Client: The target is a DinB-like domain-containing protein: MPTFNPELHAQTLNSERAYFVQPDADPAFTPHIGALVEMLTYARLTTLQAVEGLPEDQLWATAPGFANSIGTLLAHIAAVERVYHVLSFQGRDVTPEDDGAAYWGLTMGKEGTAPARLPTLDELRAELADARAETLRVFAAKDDAWLAEPLGPGWANQHWAWFHVMEDEVNHRGQLRLLRQVLAPEEGG

The starting design is a 66-residue minibinder: SYENKTPKEAIKILREAMRKNKQSFKQAKKLGKKLLGKRVSEIKIILLVQIVLQDFGLDNYDYDDD

Here is the predicted structure of the unmutated complex.
Amino acid sequence: MPTFNPELHAQTLNSERAYFVQPDADPAFTPHIGALVEMLTYARLTTLQAVEGLPEDQLWATAPGFANSIGTLLAHIAAVERVYHVLSFQGRDVTPEDDGAAYWGLTMGKEGTAPARLPTLDELRAELADARAETLRVFAAKDDAWLAEPLGPGWANQHWAWFHVMEDEVNHRGQLRLLRQVLAPEEGG
Amino acid sequence: SYENKTPKEAIKILREAMRKNKQSFKQAKKLGKKLLGKRVSEIKIILLVQIVLQDFGLDNYDYDDD
Repeated sequence: MPTFNPELHAQTLNSERAYFVQPDADPAFTPHIGALVEMLTYARLTTLQAVEGLPEDQLWATAPGFANSIGTLLAHIAAVERVYHVLSFQGRDVTPEDDGAAYWGLTMGKEGTAPARLPTLDELRAELADARAETLRVFAAKDDAWLAEPLGPGWANQHWAWFHVMEDEVNHRGQLRLLRQVLAPEEGG
Repeated sequence: SYENKTPKEAIKILREAMRKNKQSFKQAKKLGKKLLGKRVSEIKIILLVQIVLQDFGLDNYDYDDD
């Protein structure tokens, strides 16, 4: 099974296929799951592009009008995906004991088990990639009939849940792009 | 004590509260906890609140702000 590979997905953004959703492009997935995979991948590539070359001293900075740092937003994106691994794939509610790191990221760093030190950008990218690899692994074992099924905790179906994972990422990517623009140093000279 | 609404019912009530008067994250979480009861995971309450806040464009929130 392919795992998430940022270099391969960056090539997708630069190809003639960049704006195509092809549900059957990877035979590992049934068509509706395949379409989600393509859209999740595109959204992730735009997130990774948005933080390319970000100086480490801007990663955890905040600015007036922005409640959360770029690092907080990236941790949150990964945490949402991890929480849906439990809610969707395991069909149960989460508890604080299940995922302290996900709880920390989900709450924008206010609750849960904080890391011993704030992650670097490379560590945040690695966690995003690791969360996605688990998503793709399980998606390959599911089918479109499962995708139509109710989410175990009961407010949505599996299809909406995984659209929401992408939707949440796109929303927060917009927030982090604006924050990066504000944090950028004024050009000298 | 707490009401034991389903997640669907709680989302509807949270959305109606938002239509009537914009809620901070802290206010919405307090309402969500009241609606869902004390046996529901904090993470589930937070997820449902975040969904509703995002729907109303209120997702640049400070978790501790009122």

Consultant: Every structure and outcome here is a computational prediction, not an experimental measurement.

Client: The first step is P7I, L47M, Q54F and N60S in the binder. On the target, Pro7 touches Trp155, Leu47 sits against Val83, Leu87 and Leu106, Gln54 meets Asn171, and Asn60 hydrogen-bonds to the Gly65 and Ala67 backbone. What happens?

Consultant: Predicted binding is much weaker, so the start remains the parent sequence, the best so far on which each step builds. The variant cannot be placed reliably on the target, leaving no contacts to explain the loss.

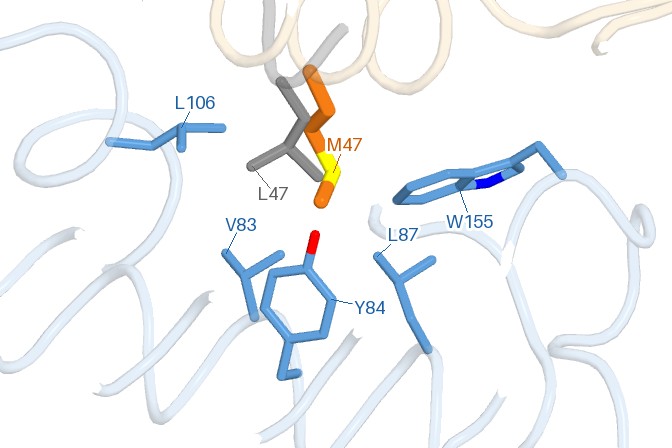
Binder L47M near target Val83, Leu87 and Leu106, with the old side chain gray, the new one orange and target residues blue. These views use one predicted model apiece and draw its polar contacts as dashes; the text goes by what most predictions agree on, which may be fewer bonds.

Client: What about E42V and Q50R, in the binder's third helix? Glu42 lies near the like-charged target Glu111, and Gln50 hydrogen-bonds to the backbone of target Leu106.

Consultant: Computed binding goes down, and the binding arrangement is uncertain. Any relief of charge repulsion may be outweighed by disturbing Gln50's bond.

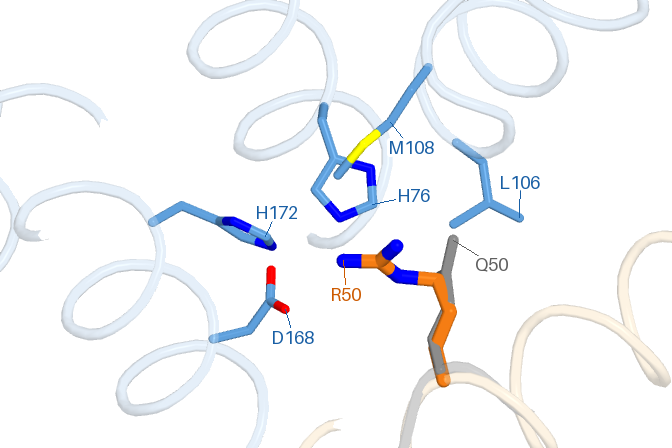
Binder Q50R near target Leu106 and Met108.

Client: Next come L47F, D59T, D62A and Y63K. Leu47 occupies the target's Val83 patch. In the binder's tail, Asp59 hydrogen-bonds to target Asn171 and Gln175, Asp62 grazes target Ala67 and Lys110, and Tyr63 meets target Lys110 and Glu111.

Consultant: The calculation strongly disfavors this set and gives no dependable complex. Phenylalanine might crowd the patch, but the tail substitutions could equally be responsible.

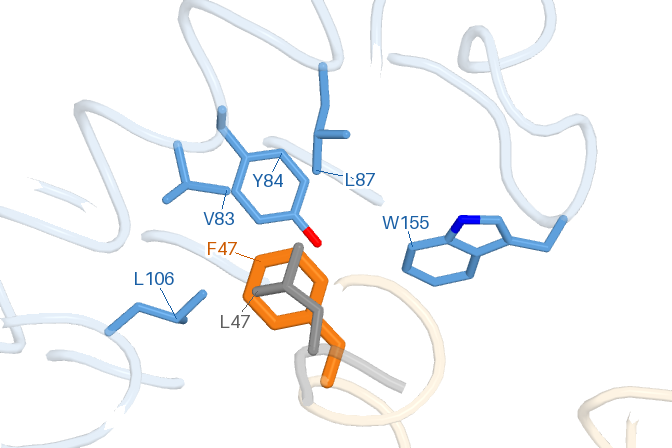
Binder L47F near target Val83, Leu87 and Leu106.

Client: And P7L with D59Y? Pro7, in the first helix, rests on target Trp155, while Asp59 bonds to target Asn171 and Gln175.

Consultant: Predicted affinity decreases. The binder's placement is too uncertain to show which substitution matters.

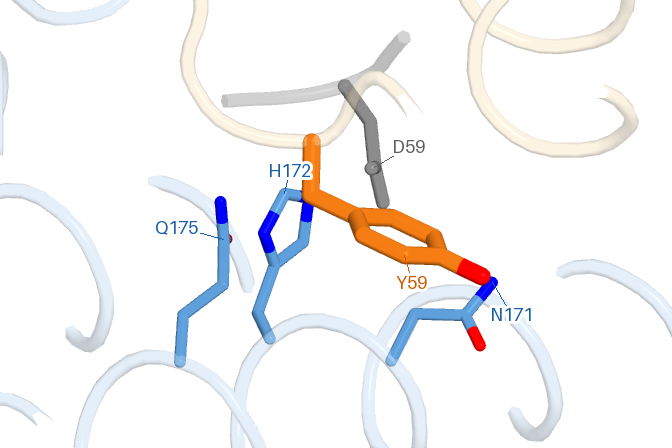
Binder D59Y near target Asn171 and Gln175.

Client: How do K29R and I43L fare? Lys29, in the second helix, forms a salt bridge with target Glu111. Ile43, in the third, nestles among target Val83, Val94, Tyr103 and Leu106.

Consultant: Predicted binding is essentially unchanged, and the parent sequence stays. Arg29 keeps the bridge, and Leu43 keeps all its neighbors except Val83, while binder Glu42 is no longer close to Glu111. Both substitutions conserve the chemistry, which probably explains the tolerance.

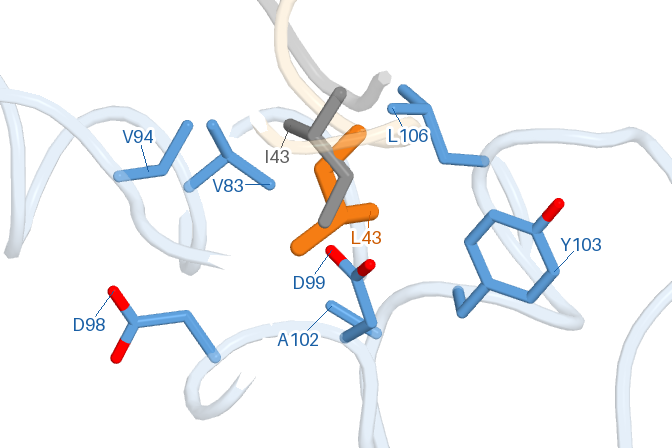
Binder I43L among target Val83, Val94, Tyr103 and Leu106.

Client: Now R15K and K44M. Arg15, in the first helix, has no lasting target contact. Lys44, in the third, forms a salt bridge with target Asp93 and leans on target Trp155.

Consultant: Computed binding goes up, and both enter the parent sequence. Met44 lies against target Asp93, Pro153 and Trp155. Binder Ser41 gains a backbone hydrogen bond to Asp93, though binder Leu47 leaves target Leu106. Met44 is the likelier contributor, since a flexible nonpolar chain may suit the proline and tryptophan rings, but it is not tested alone.

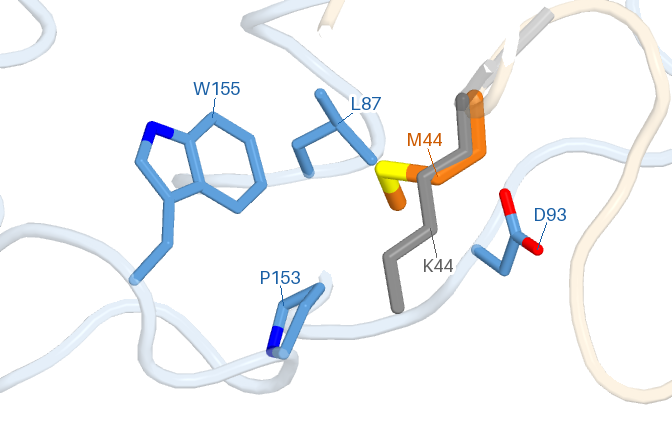
Binder K44M beside target Asp93, Pro153 and Trp155.

Client: What of L48V and D62I? Leu48, in the third helix, touches target Trp155, and Asp62 only brushes target Ala67 and Lys110.

Consultant: Predicted affinity decreases sharply. Neither new residue holds a target contact, and binder Ile51 loses target His164. Valine is probably too short to reach Trp155, and isoleucine may leave a greasy group exposed to water.

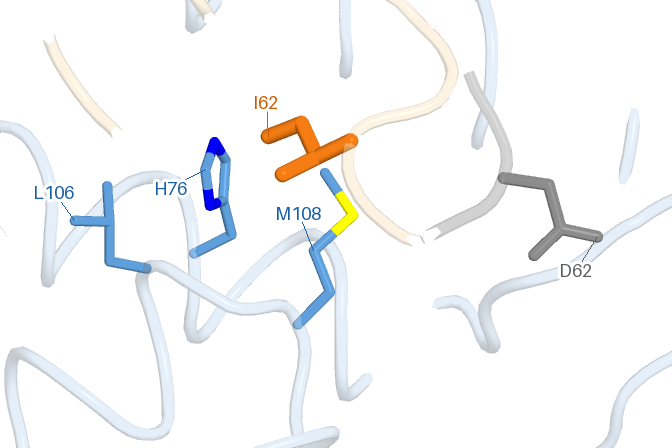
Binder D62I, with the old binder overlaid on the new pose and target His76, Leu106 and Met108 drawn.

Client: Consider M44S, L47I, Q50F and D62K. On the target, Met44 touches Asp93, Pro153 and Trp155, Leu47 now meets Tyr84 and Trp155, Gln50 bonds to the Leu106 backbone, and Asp62 skims Ala67 and Lys110.

Consultant: This step is disfavored by the calculation. On the target, Ser44 hydrogen-bonds to Asp93 and keeps Trp155 but loses Pro153. Ile47 meets Val83, Leu106 and Trp155, Phe50 meets Thr107 and Met108, and Lys62 reaches Ala67. These contacts may not repay the loss of Gln50's bond and of binder Ile51's contact with Trp155.

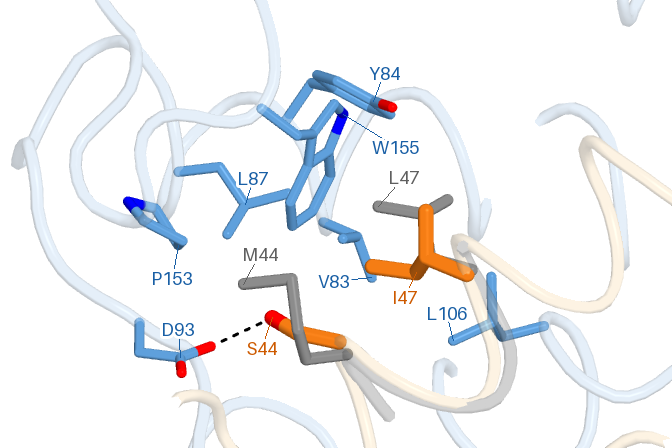
Binder L47I and M44S near target Val83, Asp93, Leu106 and Trp155.

Client: Then I51V and Y63F? Ile51, in the third helix, lies against target Trp155, Trp160 and His164, and Tyr63 against target Thr107, Met108 and Lys110.

Consultant: Predicted binding is weaker. Phe63 keeps the same neighbors, but Val51 and binder Met44 both lose Trp155. That suggests poorer coverage of the tryptophan, although the missing tyrosine hydroxyl could also count.

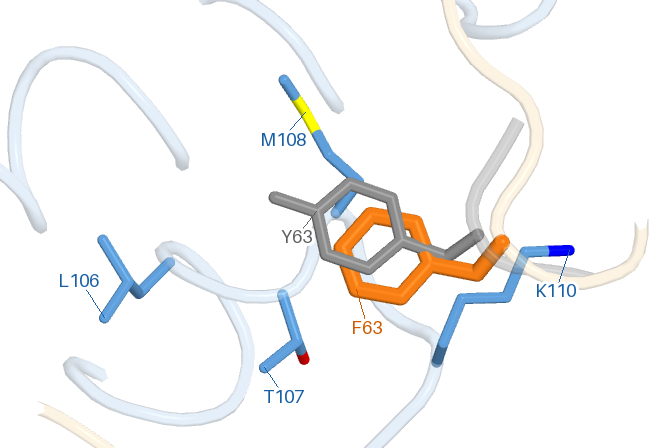
Binder Y63F beside target Thr107, Met108 and Lys110.

Client: Suppose I43L comes with N60P. Ile43 touches target Val83, Val94, Tyr103 and Leu106, and the tail's Asn60 bonds to the backbone of target Gly65.

Consultant: Computed binding goes down. Leu43 again loses Val83, Pro60 has no stable partner, and binder Ile46, Leu47 and Ile51 each shed a contact. Because I43L is tolerated alongside K29R, suspicion falls on proline, which restricts the backbone and cannot donate a hydrogen bond.

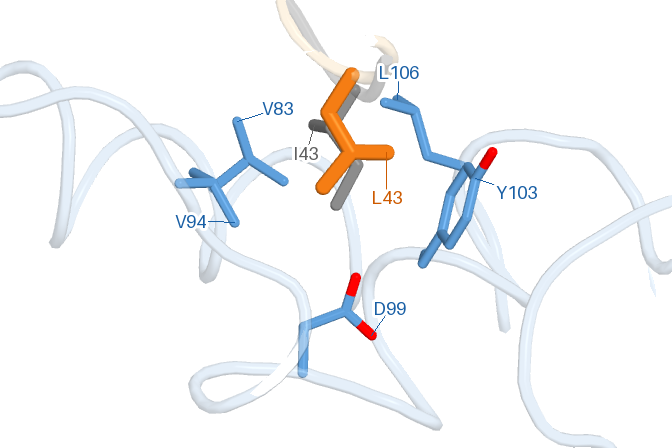
Binder I43L near target Val83, Val94, Tyr103 and Leu106.

Client: What about D59L and N60D? Asp59 hydrogen-bonds to target Asn171 and Gln175, and Asn60 to the backbone of target Gly65.

Consultant: Predicted affinity increases, making this the parent sequence. Leu59 rests against Asn171 and Gln175. Asp60 touches target Phe66 and Ala67, and hydrogen-bonds to the target's Ala67 and Asn68 backbone and Asn68 and Gln175 side chains. A carboxylate accepts several hydrogen bonds, so moving the charge one position along plausibly anchors the tail on this loop.

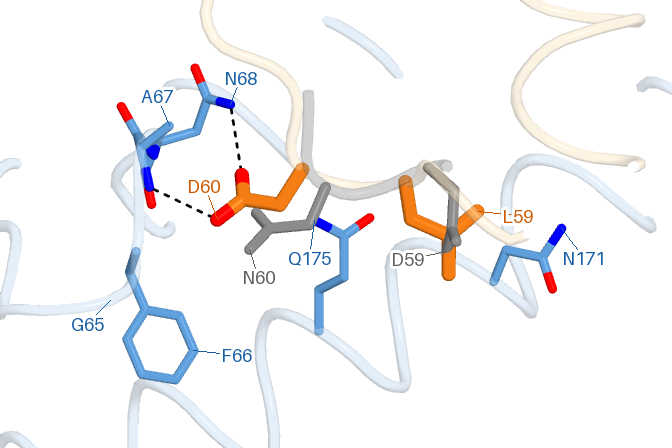
Binder N60D and D59L near target Ala67, Asn68, Asn171 and Gln175.

Client: Next are K29N and L59D. Lys29 pairs with target Glu111, and Leu59 lies on target Asn171 and Gln175.

Consultant: The calculation disfavors the pair. Asp59 regains its hydrogen bonds, but Asn29 loses the salt bridge, and binder Ile43 and Ile46 give up hydrophobic contacts. Asp59 may also repel its binder neighbor Asp60, though this step cannot separate the causes.

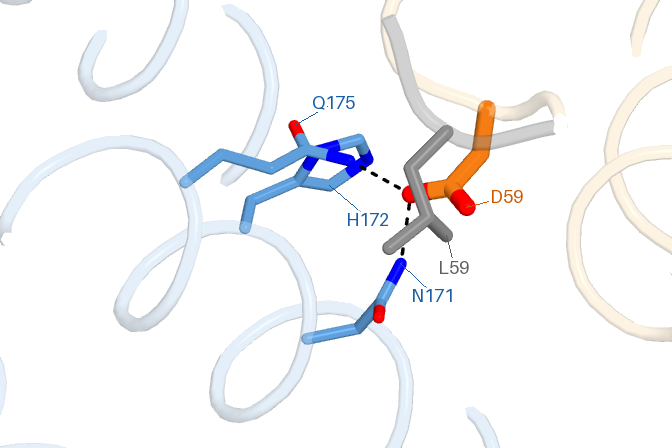
Binder L59D near target Asn171 and Gln175.

Client: And L59Q with Y63L? Leu59 has those same partners, while Tyr63 touches target Thr107 and Lys110.

Consultant: Predicted binding is far weaker. Gln59 hydrogen-bonds to target Gln175, Leu63 keeps only Lys110, and binder Asp60 loses both bonds to the target backbone. Leu59 and Tyr63 may therefore help hold Asp60 in position.

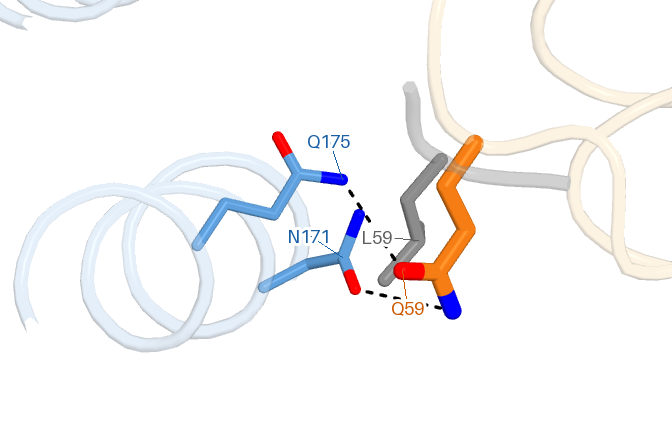
Binder L59Q beside target Asn171 and Gln175.

Client: How about L48F and Q54R? Leu48 touches target Trp155, and Gln54, also in the third helix, now hydrogen-bonds to target Asp168.

Consultant: Computed binding goes down steeply. Phe48 retains Trp155, and Arg54 forms a salt bridge with Asp168 and touches target Asn171, while binder Asp60 loses its bond to the backbone of target Asn68. The larger side chains may shift the binder, but the contacts hardly explain so large a drop.

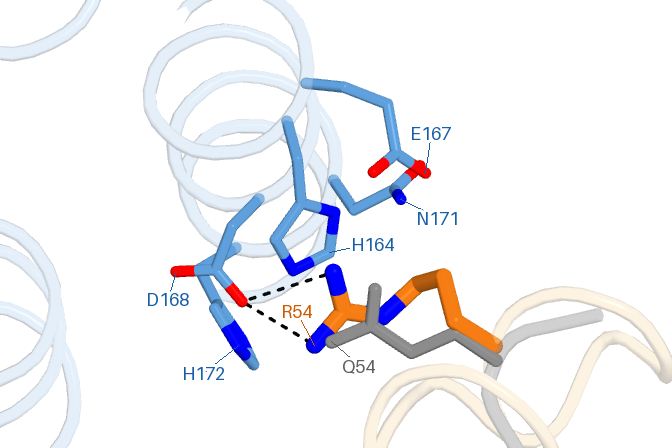
Binder Q54R near target Asp168 and Asn171.

Client: Take V40L, E42G, I46R and Q54H. On the target, Val40 grazes Asp93, Glu42 sits near Glu111, Ile46 meets Tyr103 and Leu106, and Gln54 bonds to Asp168.

Consultant: Predicted affinity decreases greatly, and no trustworthy arrangement emerges. Glycine could loosen the helix, and arginine puts charge at a hydrophobic contact, but both explanations are conjecture.

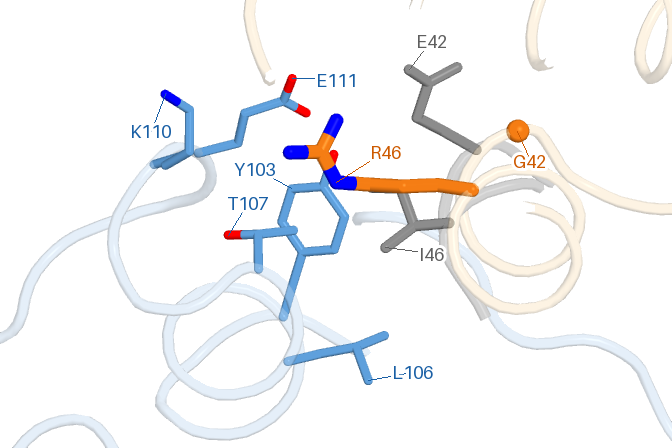
Binder I46R and E42G near target Tyr103, Leu106 and Glu111.

Client: What do M44L and D60S do? Met44 touches target Asp93, Pro153 and Trp155, and Asp60 bonds to target Ala67, Asn68 and Gln175.

Consultant: They make predicted binding weaker. Leu44 keeps those partners and adds target Leu87, but Ser60 makes only glancing contacts, and binder Pro7 loses Trp155. The likely cost is that short, neutral serine cannot sustain aspartate's hydrogen bonds.

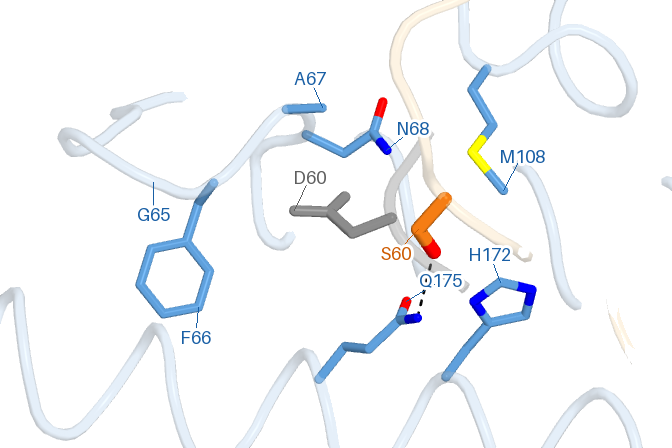
Binder D60S near target Ala67, Asn68 and Gln175.

Client: Now Q23L, K29N, V40K and Q54K. Gln23, in a loop, has no lasting target contact. Lys29 pairs with target Glu111, loop residue Val40 brushes target Asp93, and Gln54 bonds to target Asp168.

Consultant: Predicted binding is stronger, and all four join the parent sequence. Lys40 forms a salt bridge with Asp93, which loses its bonds to binder Ser41. Lys54 pairs with Asp168 and hydrogen-bonds to target His76 and His172, while binder Leu47 regains target Val83 and Leu106. Leu23 and Asn29 hold no target contacts, so the two lysines facing acidic residues probably outweigh the lost Glu111 bridge.

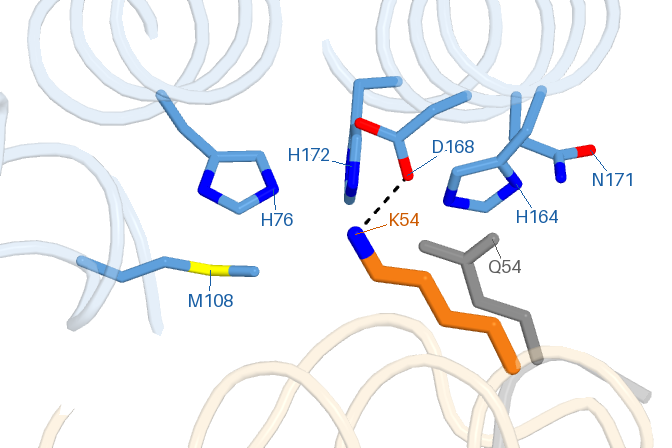
Binder Q54K near target His76, Asp168 and His172.

Client: And K40V, L47M, K54Q and D62F? Lys40 and Lys54 make those salt bridges, Leu47 meets target Val83, Leu87 and Leu106, and Asp62 skims target Ala67.

Consultant: The set is heavily disfavored by the calculation. On the target, Val40 only grazes Asp93, Gln54 touches Asn171, Met47 lies on Tyr84, Leu87 and Trp155, and Phe62 finds no stable partner. Binder Leu59 and Asp60 also lose contacts. Removing both bridges probably hurts, though Met47 and Phe62 may contribute.

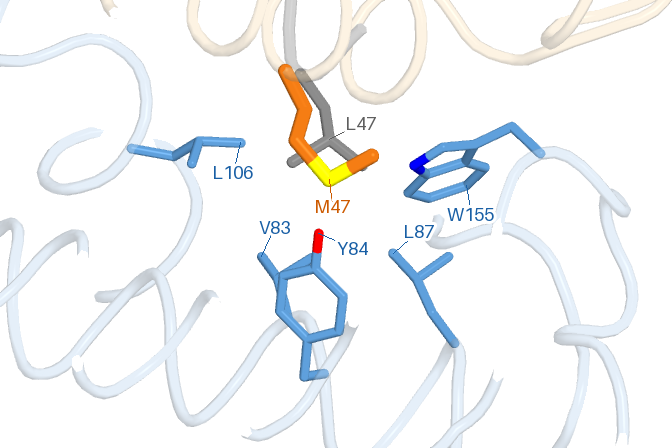
Binder L47M among target Val83, Tyr84, Leu87, Leu106 and Trp155.

Client: Which design is best overall?

Consultant: The one carrying R15K, Q23L, K29N, V40K, K44M, Q54K, D59L and N60D: SYENKTPKEAIKILKEAMRKNKLSFKQANKLGKKLLGKRKSEIMIILLVQIVLKDFGLLDYDYDDD

Its predicted binding is much stronger than the start's, and its interface is modelled with confidence.

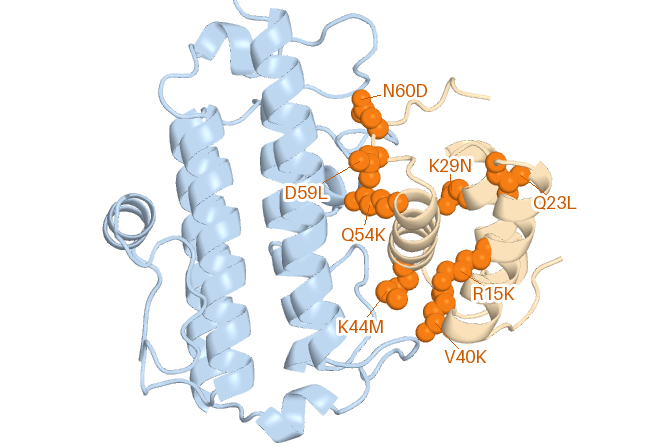
The whole final complex, with the target pale blue, the binder pale orange and side chains that differ from the start as orange spheres.

Client: So what does this target want from a binder?

Consultant: The predictions favor a hydrophobic helix face with polar anchors around it. Binder Ile43, Met44 and Leu47 cover the patch of target Val83, Leu87, Val94, Tyr103 and Leu106. Binder Pro7, Ile11, Leu48 and Ile51 surround target Trp155, and binder Gln50 bonds to the backbone of target Leu106.

Around that core, they favor lysines at binder positions 40 and 54, facing target Asp93 and Asp168. In the tail, they favor Leu59 against target Asn171, Asp60 accepting hydrogen bonds from target Ala67 and Asn68, and Tyr63 on target Lys110.

Disfavored designs shorten binder positions 48 or 51 to valine, put aromatics at 47, 48 or 50, make 62 hydrophobic, make 59 polar again, or place serine or proline at 60. A salt bridge is no guarantee either, as the Arg54 variant shows. Since every step combines substitutions, these preferences for single positions remain inferences.